# Nanobody design against Elizabethkingia KefF

The target is the glutathione-regulated potassium-efflux system ancillary protein KefF from Elizabethkingia.

Target sequence: MNKTLVIFAHPYFEYSKANIRLIEAYQNIENVTFRDLYEEYPDFNIAAFKERKRLMVYDTIIFHFPMIWFGMPPLLKLWIDEVFDMKWLSGLDTSPVKGKKAYIVLTAGGSQNAYTHNGIYGNPAEDYIKTLTQSLKINHVSVEDIIIIYNSDQLSDYELDHQCKNIRKLALST

Starting nanobody, numbered sequentially along the chain: DVQLVESGGGLVQPGGSLRLSCAASESISNFRYMAWYRQGPGEQRELVAVIHKRGGTYYADSVKGRFTISRDNAKNMVYLLMSNLRPEDTAVYYCNRFVYTPWGQGTQVTVSS

Structure prediction before any mutation:
Amino acid sequence: MNKTLVIFAHPYFEYSKANIRLIEAYQNIENVTFRDLYEEYPDFNIAAFKERKRLMVYDTIIFHFPMIWFGMPPLLKLWIDEVFDMKWLSGLDTSPVKGKKAYIVLTAGGSQNAYTHNGIYGNPAEDYIKTLTQSLKINHVSVEDIIIIYNSDQLSDYELDHQCKNIRKLALST
Amino acid sequence: DVQLVESGGGLVQPGGSLRLSCAASESISNFRYMAWYRQGPGEQRELVAVIHKRGGTYYADSVKGRFTISRDNAKNMVYLLMSNLRPEDTAVYYCNRFVYTPWGQGTQVTVSS
Repeated sequence: MNKTLVIFAHPYFEYSKANIRLIEAYQNIENVTFRDLYEEYPDFNIAAFKERKRLMVYDTIIFHFPMIWFGMPPLLKLWIDEVFDMKWLSGLDTSPVKGKKAYIVLTAGGSQNAYTHNGIYGNPAEDYIKTLTQSLKINHVSVEDIIIIYNSDQLSDYELDHQCKNIRKLALST
Repeated sequence: DVQLVESGGGLVQPGGSLRLSCAASESISNFRYMAWYRQGPGEQRELVAVIHKRGGTYYADSVKGRFTISRDNAKNMVYLLMSNLRPEDTAVYYCNRFVYTPWGQGTQVTVSS
């Protein structure tokens, strides 16, 4: 059975009704394990060895996080920095991530039009998370899809329900 | 993992009130979210309310304005105050760590005229 790990990283609970609704999509899926990094590591003290051991049992990773100042949340960046070992690239240690699949669910407060070359943010949203996608690719993790949810804090209940269903379809297909 | 025990259900007339309680086997102060769910006869389990450890709340549209979720981290308790109850609120109610905690046995709420 394919096993999927959701790594959720959102520092600002009280400002994100959208993410509360969206992460419900992962509820009650037998092969899906949900982990909230800010709940697990509120002091930013990542237990890298335990994280590497945990990664060994999963075939797929879903990264679910908001765009914050044109990047990933700081704890997600730290998780990558501490958990991904440079020795994997040199062949000194066995990589627990080689051959895994990854999906990214990114929420953004700004509009899709703002995330264009002619928009006020100047680049497509996926350009701002290349530090994550490139880190995955160089470690032989295949990024299968990136789902970007724009205007995340302005979505109606209907639009949130629609996005939640899309995320659930993704999680069920893994 | 944490064990959660729901209580406070019962039979109530339409328009009545009940307060559900959820006792946790360990500290809930680190859990960012706690939630109440319900499952009516022949229905899928649905989210009712969520509360963040700092007090922010979310409610399903069907219960907004009638239900109030609260938590007491010192007592390791989560509560659901239900008012103006309707027959469609009849369900088994479950307390859960949002998204990722094993289900308890729940507590039955029956709203019947």

All structures and binding effects described here are predicted by computation, not measured in a laboratory.

Round 1. The binder mutations are Y58->N in CDR2 and V99->Q in CDR3. Y58 rests on target I20, and V99 on target I23, Y26, Q27 and F34. Together they yield a looser predicted binder, so the starting design remains the parent. The variant has no reliable placement on the target. Both mutations make a packing side chain more polar, but their effects cannot be separated.

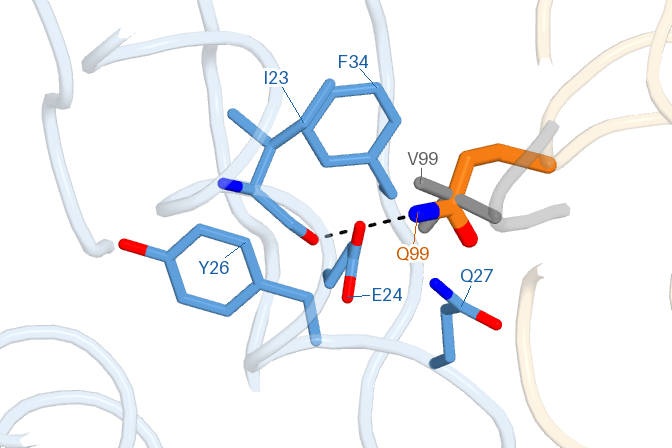
V99->Q with target I23, Y26, Q27 and F34, showing the old side chain in gray, the new one in orange and target residues in blue. Throughout, dashed lines are the polar contacts of just the one model drawn; the text follows the consensus of the predictions, so the two can differ.

Round 2. R32->E changes a CDR1 arginine that forms a salt bridge with target D36, hydrogen-bonds to the H10 backbone and lies against Y38 and E39. Predicted binding suffers, and the parent stays. The binding mode becomes uncertain, probably because glutamate brings a negative charge up to target D36 and E39.

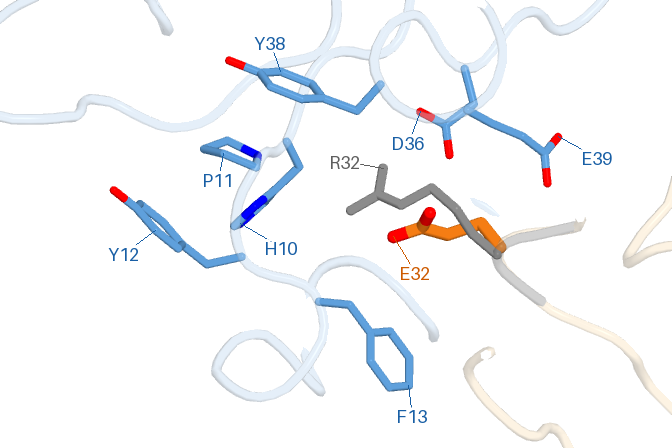
R32->E, laid onto the parent's pose, with target H10, D36, Y38 and E39.

Round 3. N30->K replaces a CDR1 residue that only grazes target E39. With this mutation, modelled binding appears enhanced, and the variant becomes the parent. K30 is just as peripheral, while binder Y58 gains packing on target K17. The contacts offer little explanation, though added positive charge may suit the acidic surface nearby.

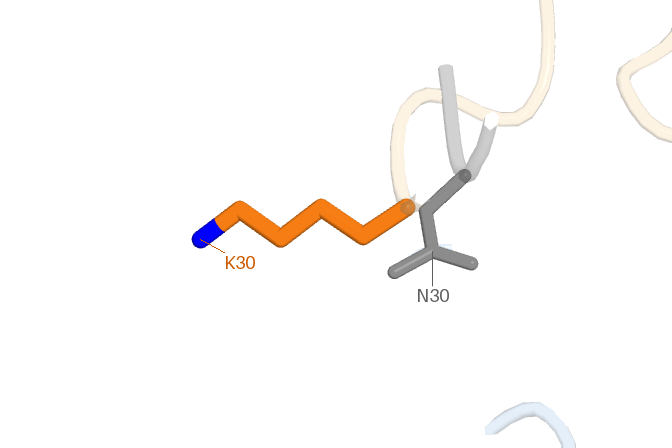
N30->K, with no target residue near enough to be drawn.

Round 4. V99->H alters the CDR3 valine that now sits against target I23, Q27 and F34. The variant underperforms the parent in the prediction and is dropped. H99 keeps those contacts, reaches target E24 and hydrogen-bonds to Q27 and the I23 backbone. However, binder Y100 loses its hold on target F34 and D36, and binder N96 loses a hydrogen bond to target Q27. The larger ring may displace the surrounding loop.

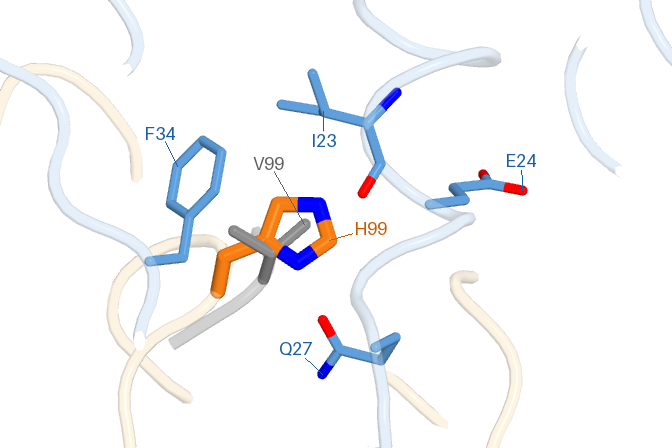
V99->H with target I23, E24, Q27 and F34.

Round 5. Y100->I and P102->Y both fall in CDR3. Y100 packs against target F34 and hydrogen-bonds to the D36 backbone, while P102 brushes target N28. The computed interaction loses strength against the parent, which is retained. No dependable complex emerges. Replacing proline could change the loop's shape, but either mutation may be responsible.

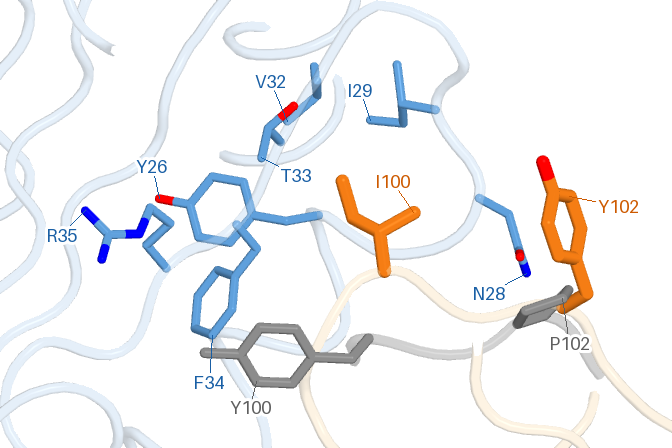
Y100->I and P102->Y with target Y26, N28, F34 and R35.

Round 6. R97->K swaps the CDR3 arginine that forms a salt bridge with target E39. If tested, it should come out behind the parent, and it is set aside. K97 keeps the bridge, but the hydrogen bonds from binder N96 to target Q27 and from binder Y100 to target D36 disappear. Charge alone seems insufficient here, and arginine's reach or shape may help position the loop.

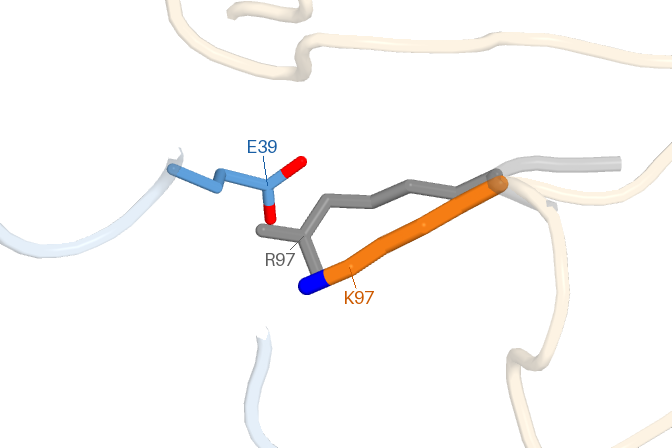
R97->K with target E39.

Round 7. F98->N replaces a CDR3 ring that lies on target F13, I20 and I23, at a position whose backbone hydrogen-bonds to target Q27. It yields a looser predicted binder, and the parent stands. The model cannot place the variant with confidence. A short, neutral amide probably gives up the hydrophobic packing without offering anything in exchange.

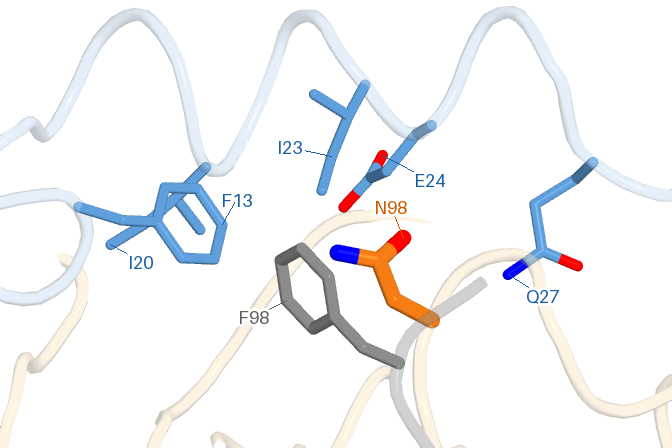
F98->N with target F13, I20, I23 and Q27.

Round 8. Y100->T removes the CDR3 tyrosine that contacts target F34 and the D36 backbone. Predicted binding is essentially unaffected, so the parent is kept. T100 still touches F34, but its position no longer bonds to D36, and the bond from binder N96 to target Q27 also goes. Neither the ring nor these bonds appear essential.

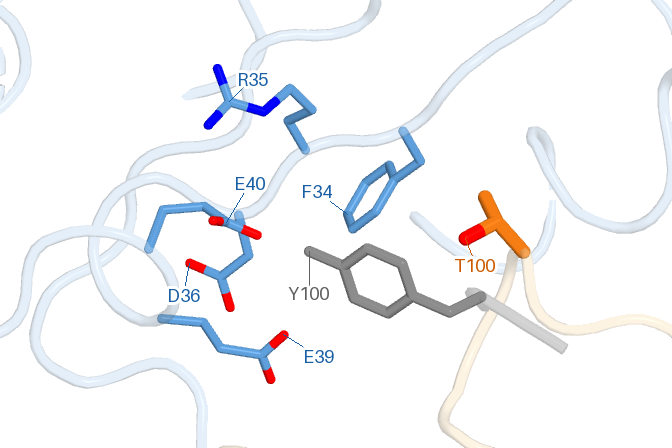
Y100->T with target F34, D36 and E39.

Round 9. R32->Y in CDR1 is combined with Y58->L in CDR2. R32 engages target H10, D36, Y38 and E39, and Y58 leans on target K17 and I20. With both mutations, modelled binding appears greatly diminished, and neither is kept. The variant finds no trustworthy pose. Losing the salt bridge to D36 is a plausible cause, consistent with round 2, though L58 may contribute.

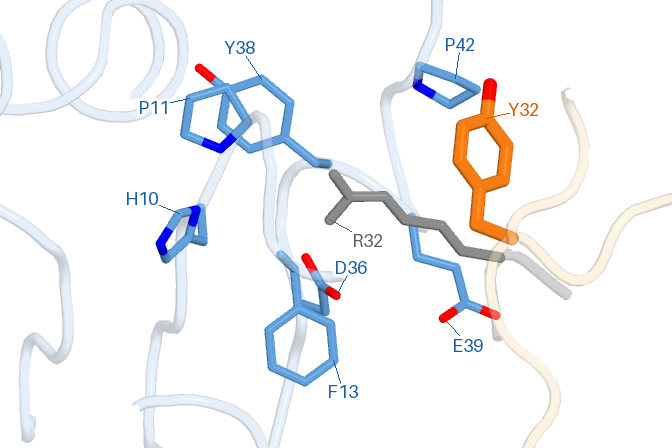
R32->Y with target H10, D36, Y38 and E39.

Round 10. Y33->R in CDR1 comes with Y100->F in CDR3. Y33 packs on target F13 and E14 and hydrogen-bonds to their backbones, while Y100 contacts target F34 and D36. The pair underperforms the parent in the prediction and is dropped. Its position on the target is unresolved. Both mutations remove a hydrogen-bonding hydroxyl, but the result does not show which one matters.

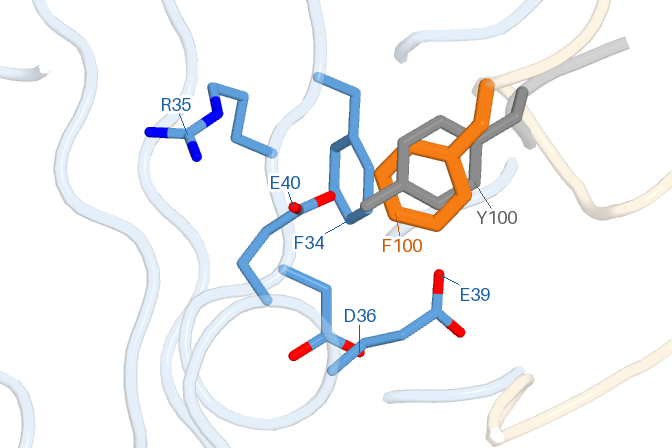
Y100->F with target F34, D36 and E39.

Round 11. H52->F changes a CDR2 histidine that rests on target E14. The computed interaction gains a great deal of strength, and this variant becomes the parent. F52 packs against target F13 and I20 as well as E14. Binder Y33 gains a hydrogen bond to target D36, while the Y58 contact with target K17 and the N96 bond to target Q27 lapse. The nonpolar ring likely covers the hydrophobic F13/I20 patch better than histidine does.

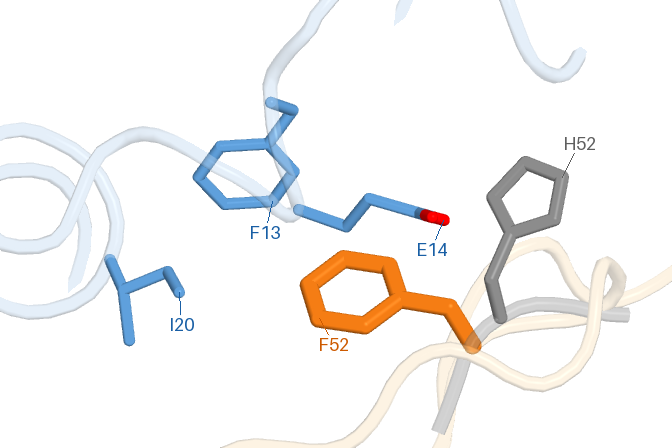
H52->F with target F13, E14 and I20.

Round 12. Y58->W enlarges the CDR2 aromatic that sits on target I20. If tested, it should come out level with the parent, which stays. W58 keeps I20 and extends to target R21. Either ring seems to cover I20 adequately, and the extra reach brings no evident benefit.

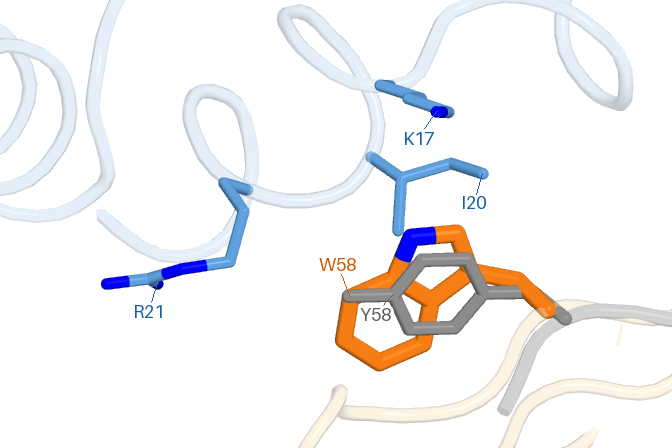
Y58->W with target K17, I20 and R21.

Round 13. Y100->G removes the CDR3 side chain that contacts target F34 and the D36 backbone. It yields a tighter predicted binder, which becomes the parent. G100 only skims target Q27, but binder R32 now packs on target F13, and framework Y37 packs on and hydrogen-bonds to target E24. Since threonine made no difference in round 8, glycine's flexibility or complete lack of a side chain may be what lets the binder settle better.

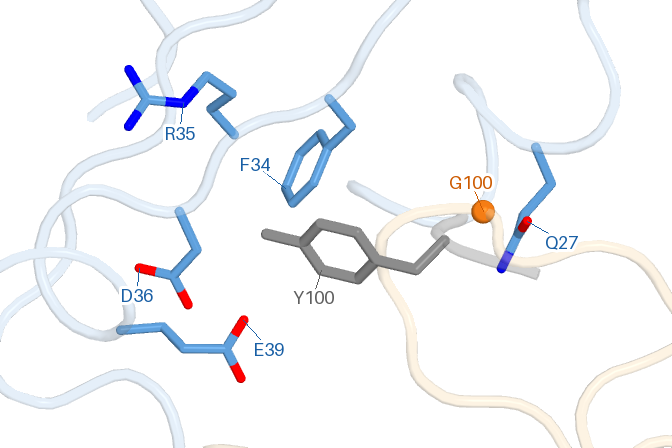
Y100->G with target Q27, F34 and D36.

Round 14. V99->T alters the CDR3 valine, which in this parent leans on target F34. Predicted binding is about the same, and valine is retained. T99 keeps the F34 contact, while binder K64 comes near the like-charged target K17. Threonine's similar size and branching probably explain why it is tolerated where histidine was not.

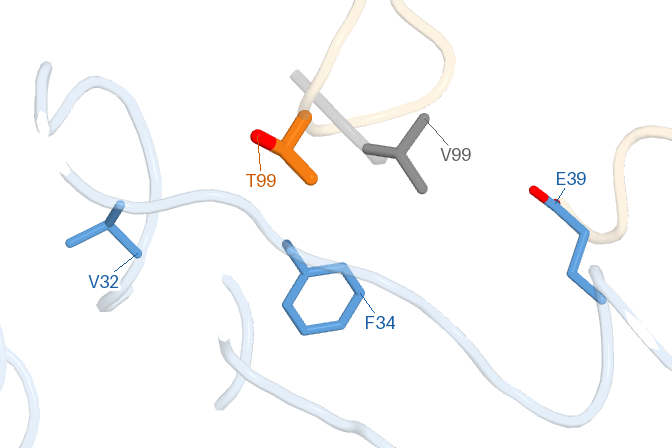
V99->T with target V32, F34 and E39.

Round 15. Y33->R is now made alone, at a CDR1 position that packs on target F13. Modelled binding appears unaffected, and the parent stays. R33 keeps F13 and adds a salt bridge to target E24, whose benefit may be offset by the cost of stripping water from the charges. The parent has changed since round 10, so this does not settle the cause of that result.

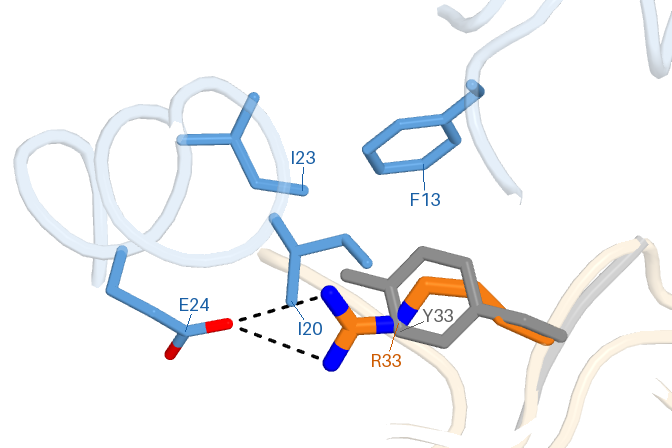
Y33->R with target F13, I20 and E24.

Round 16. G56->I in CDR2 is paired with F98->R in CDR3. G56 has no consistent target contact, and F98 now lies against target I23, E24 and F34. The pair outperforms the parent in the prediction and is carried forward. I56 packs on target E14 and Y15, and R98 forms salt bridges with target E39 and E40. Unlike asparagine in round 7, arginine may make up for the lost ring by reaching the acidic patch. Either mutation, or both, could account for the gain.

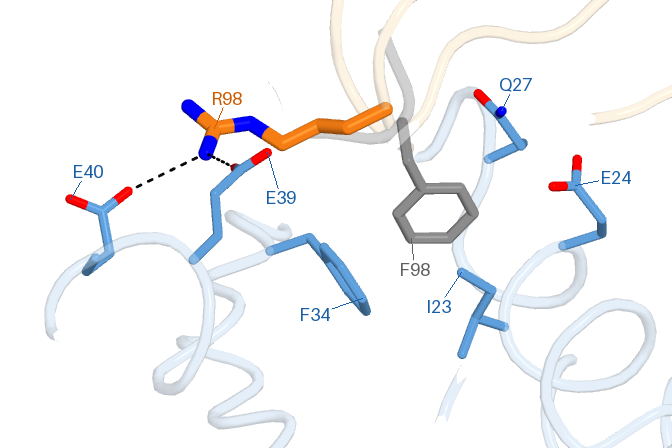
F98->R with target I23, F34, E39 and E40.

Round 17. R54->K exchanges the CDR2 arginine that forms a salt bridge with target E14. The computed interaction keeps the strength of the parent, which is retained. K54 preserves the bridge and also packs against E14, suggesting that either positive side chain serves here.

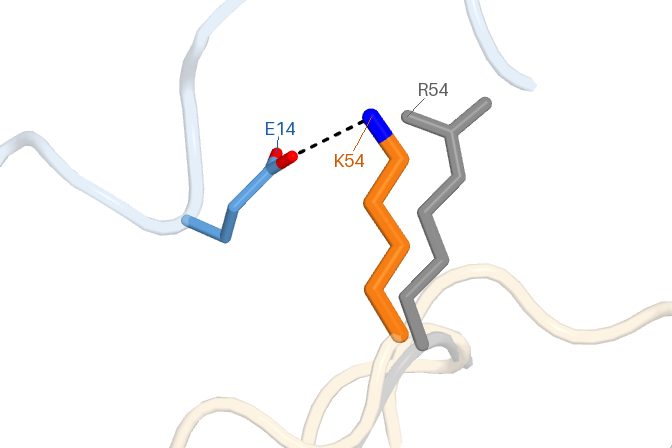
R54->K with target E14.

The best design is the round 16 variant, carrying N30->K, H52->F, G56->I, F98->R and Y100->G. It has a confidently modelled interface and is predicted to bind far better than the starting nanobody.

Final sequence: DVQLVESGGGLVQPGGSLRLSCAASESISKFRYMAWYRQGPGEQRELVAVIFKRGITYYADSVKGRFTISRDNAKNMVYLLMSNLRPEDTAVYYCNRRVGTPWGQGTQVTVSS

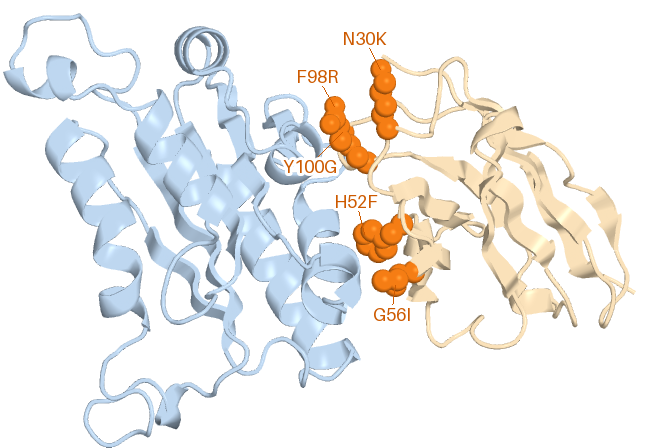
The final complex, with the target in pale blue, the binder in pale orange and side chains that differ from the start as orange spheres.

Against this target, the predictions favor positive charge facing the acidic residues. Binder R32 pairs with target E14 and D36, R97 with E39, and R98 with E39 and E40. Arginine is preferred at 97, arginine or lysine suits 54 opposite target E14, and lysine helps at the peripheral position 30.

They also favor nonpolar cover for target F13 and I20. Binder F52 gives the largest predicted gain, and tyrosine or tryptophan serves at 58. I56 adds packing on target E14 and Y15, though its benefit is seen only together with R98. Position 99 suits a small branched side chain against target F34, and position 100 does best as glycine. Framework Y37 and W103 complete the interface with hydrogen bonds to target E24, Q27 and N28.

The predictions argue against an acid at binder position 32, asparagine at 98 and histidine at 99. An added contact alone is no reason to keep a mutation, as H99, W58 and R33 each make new ones without improving predicted binding.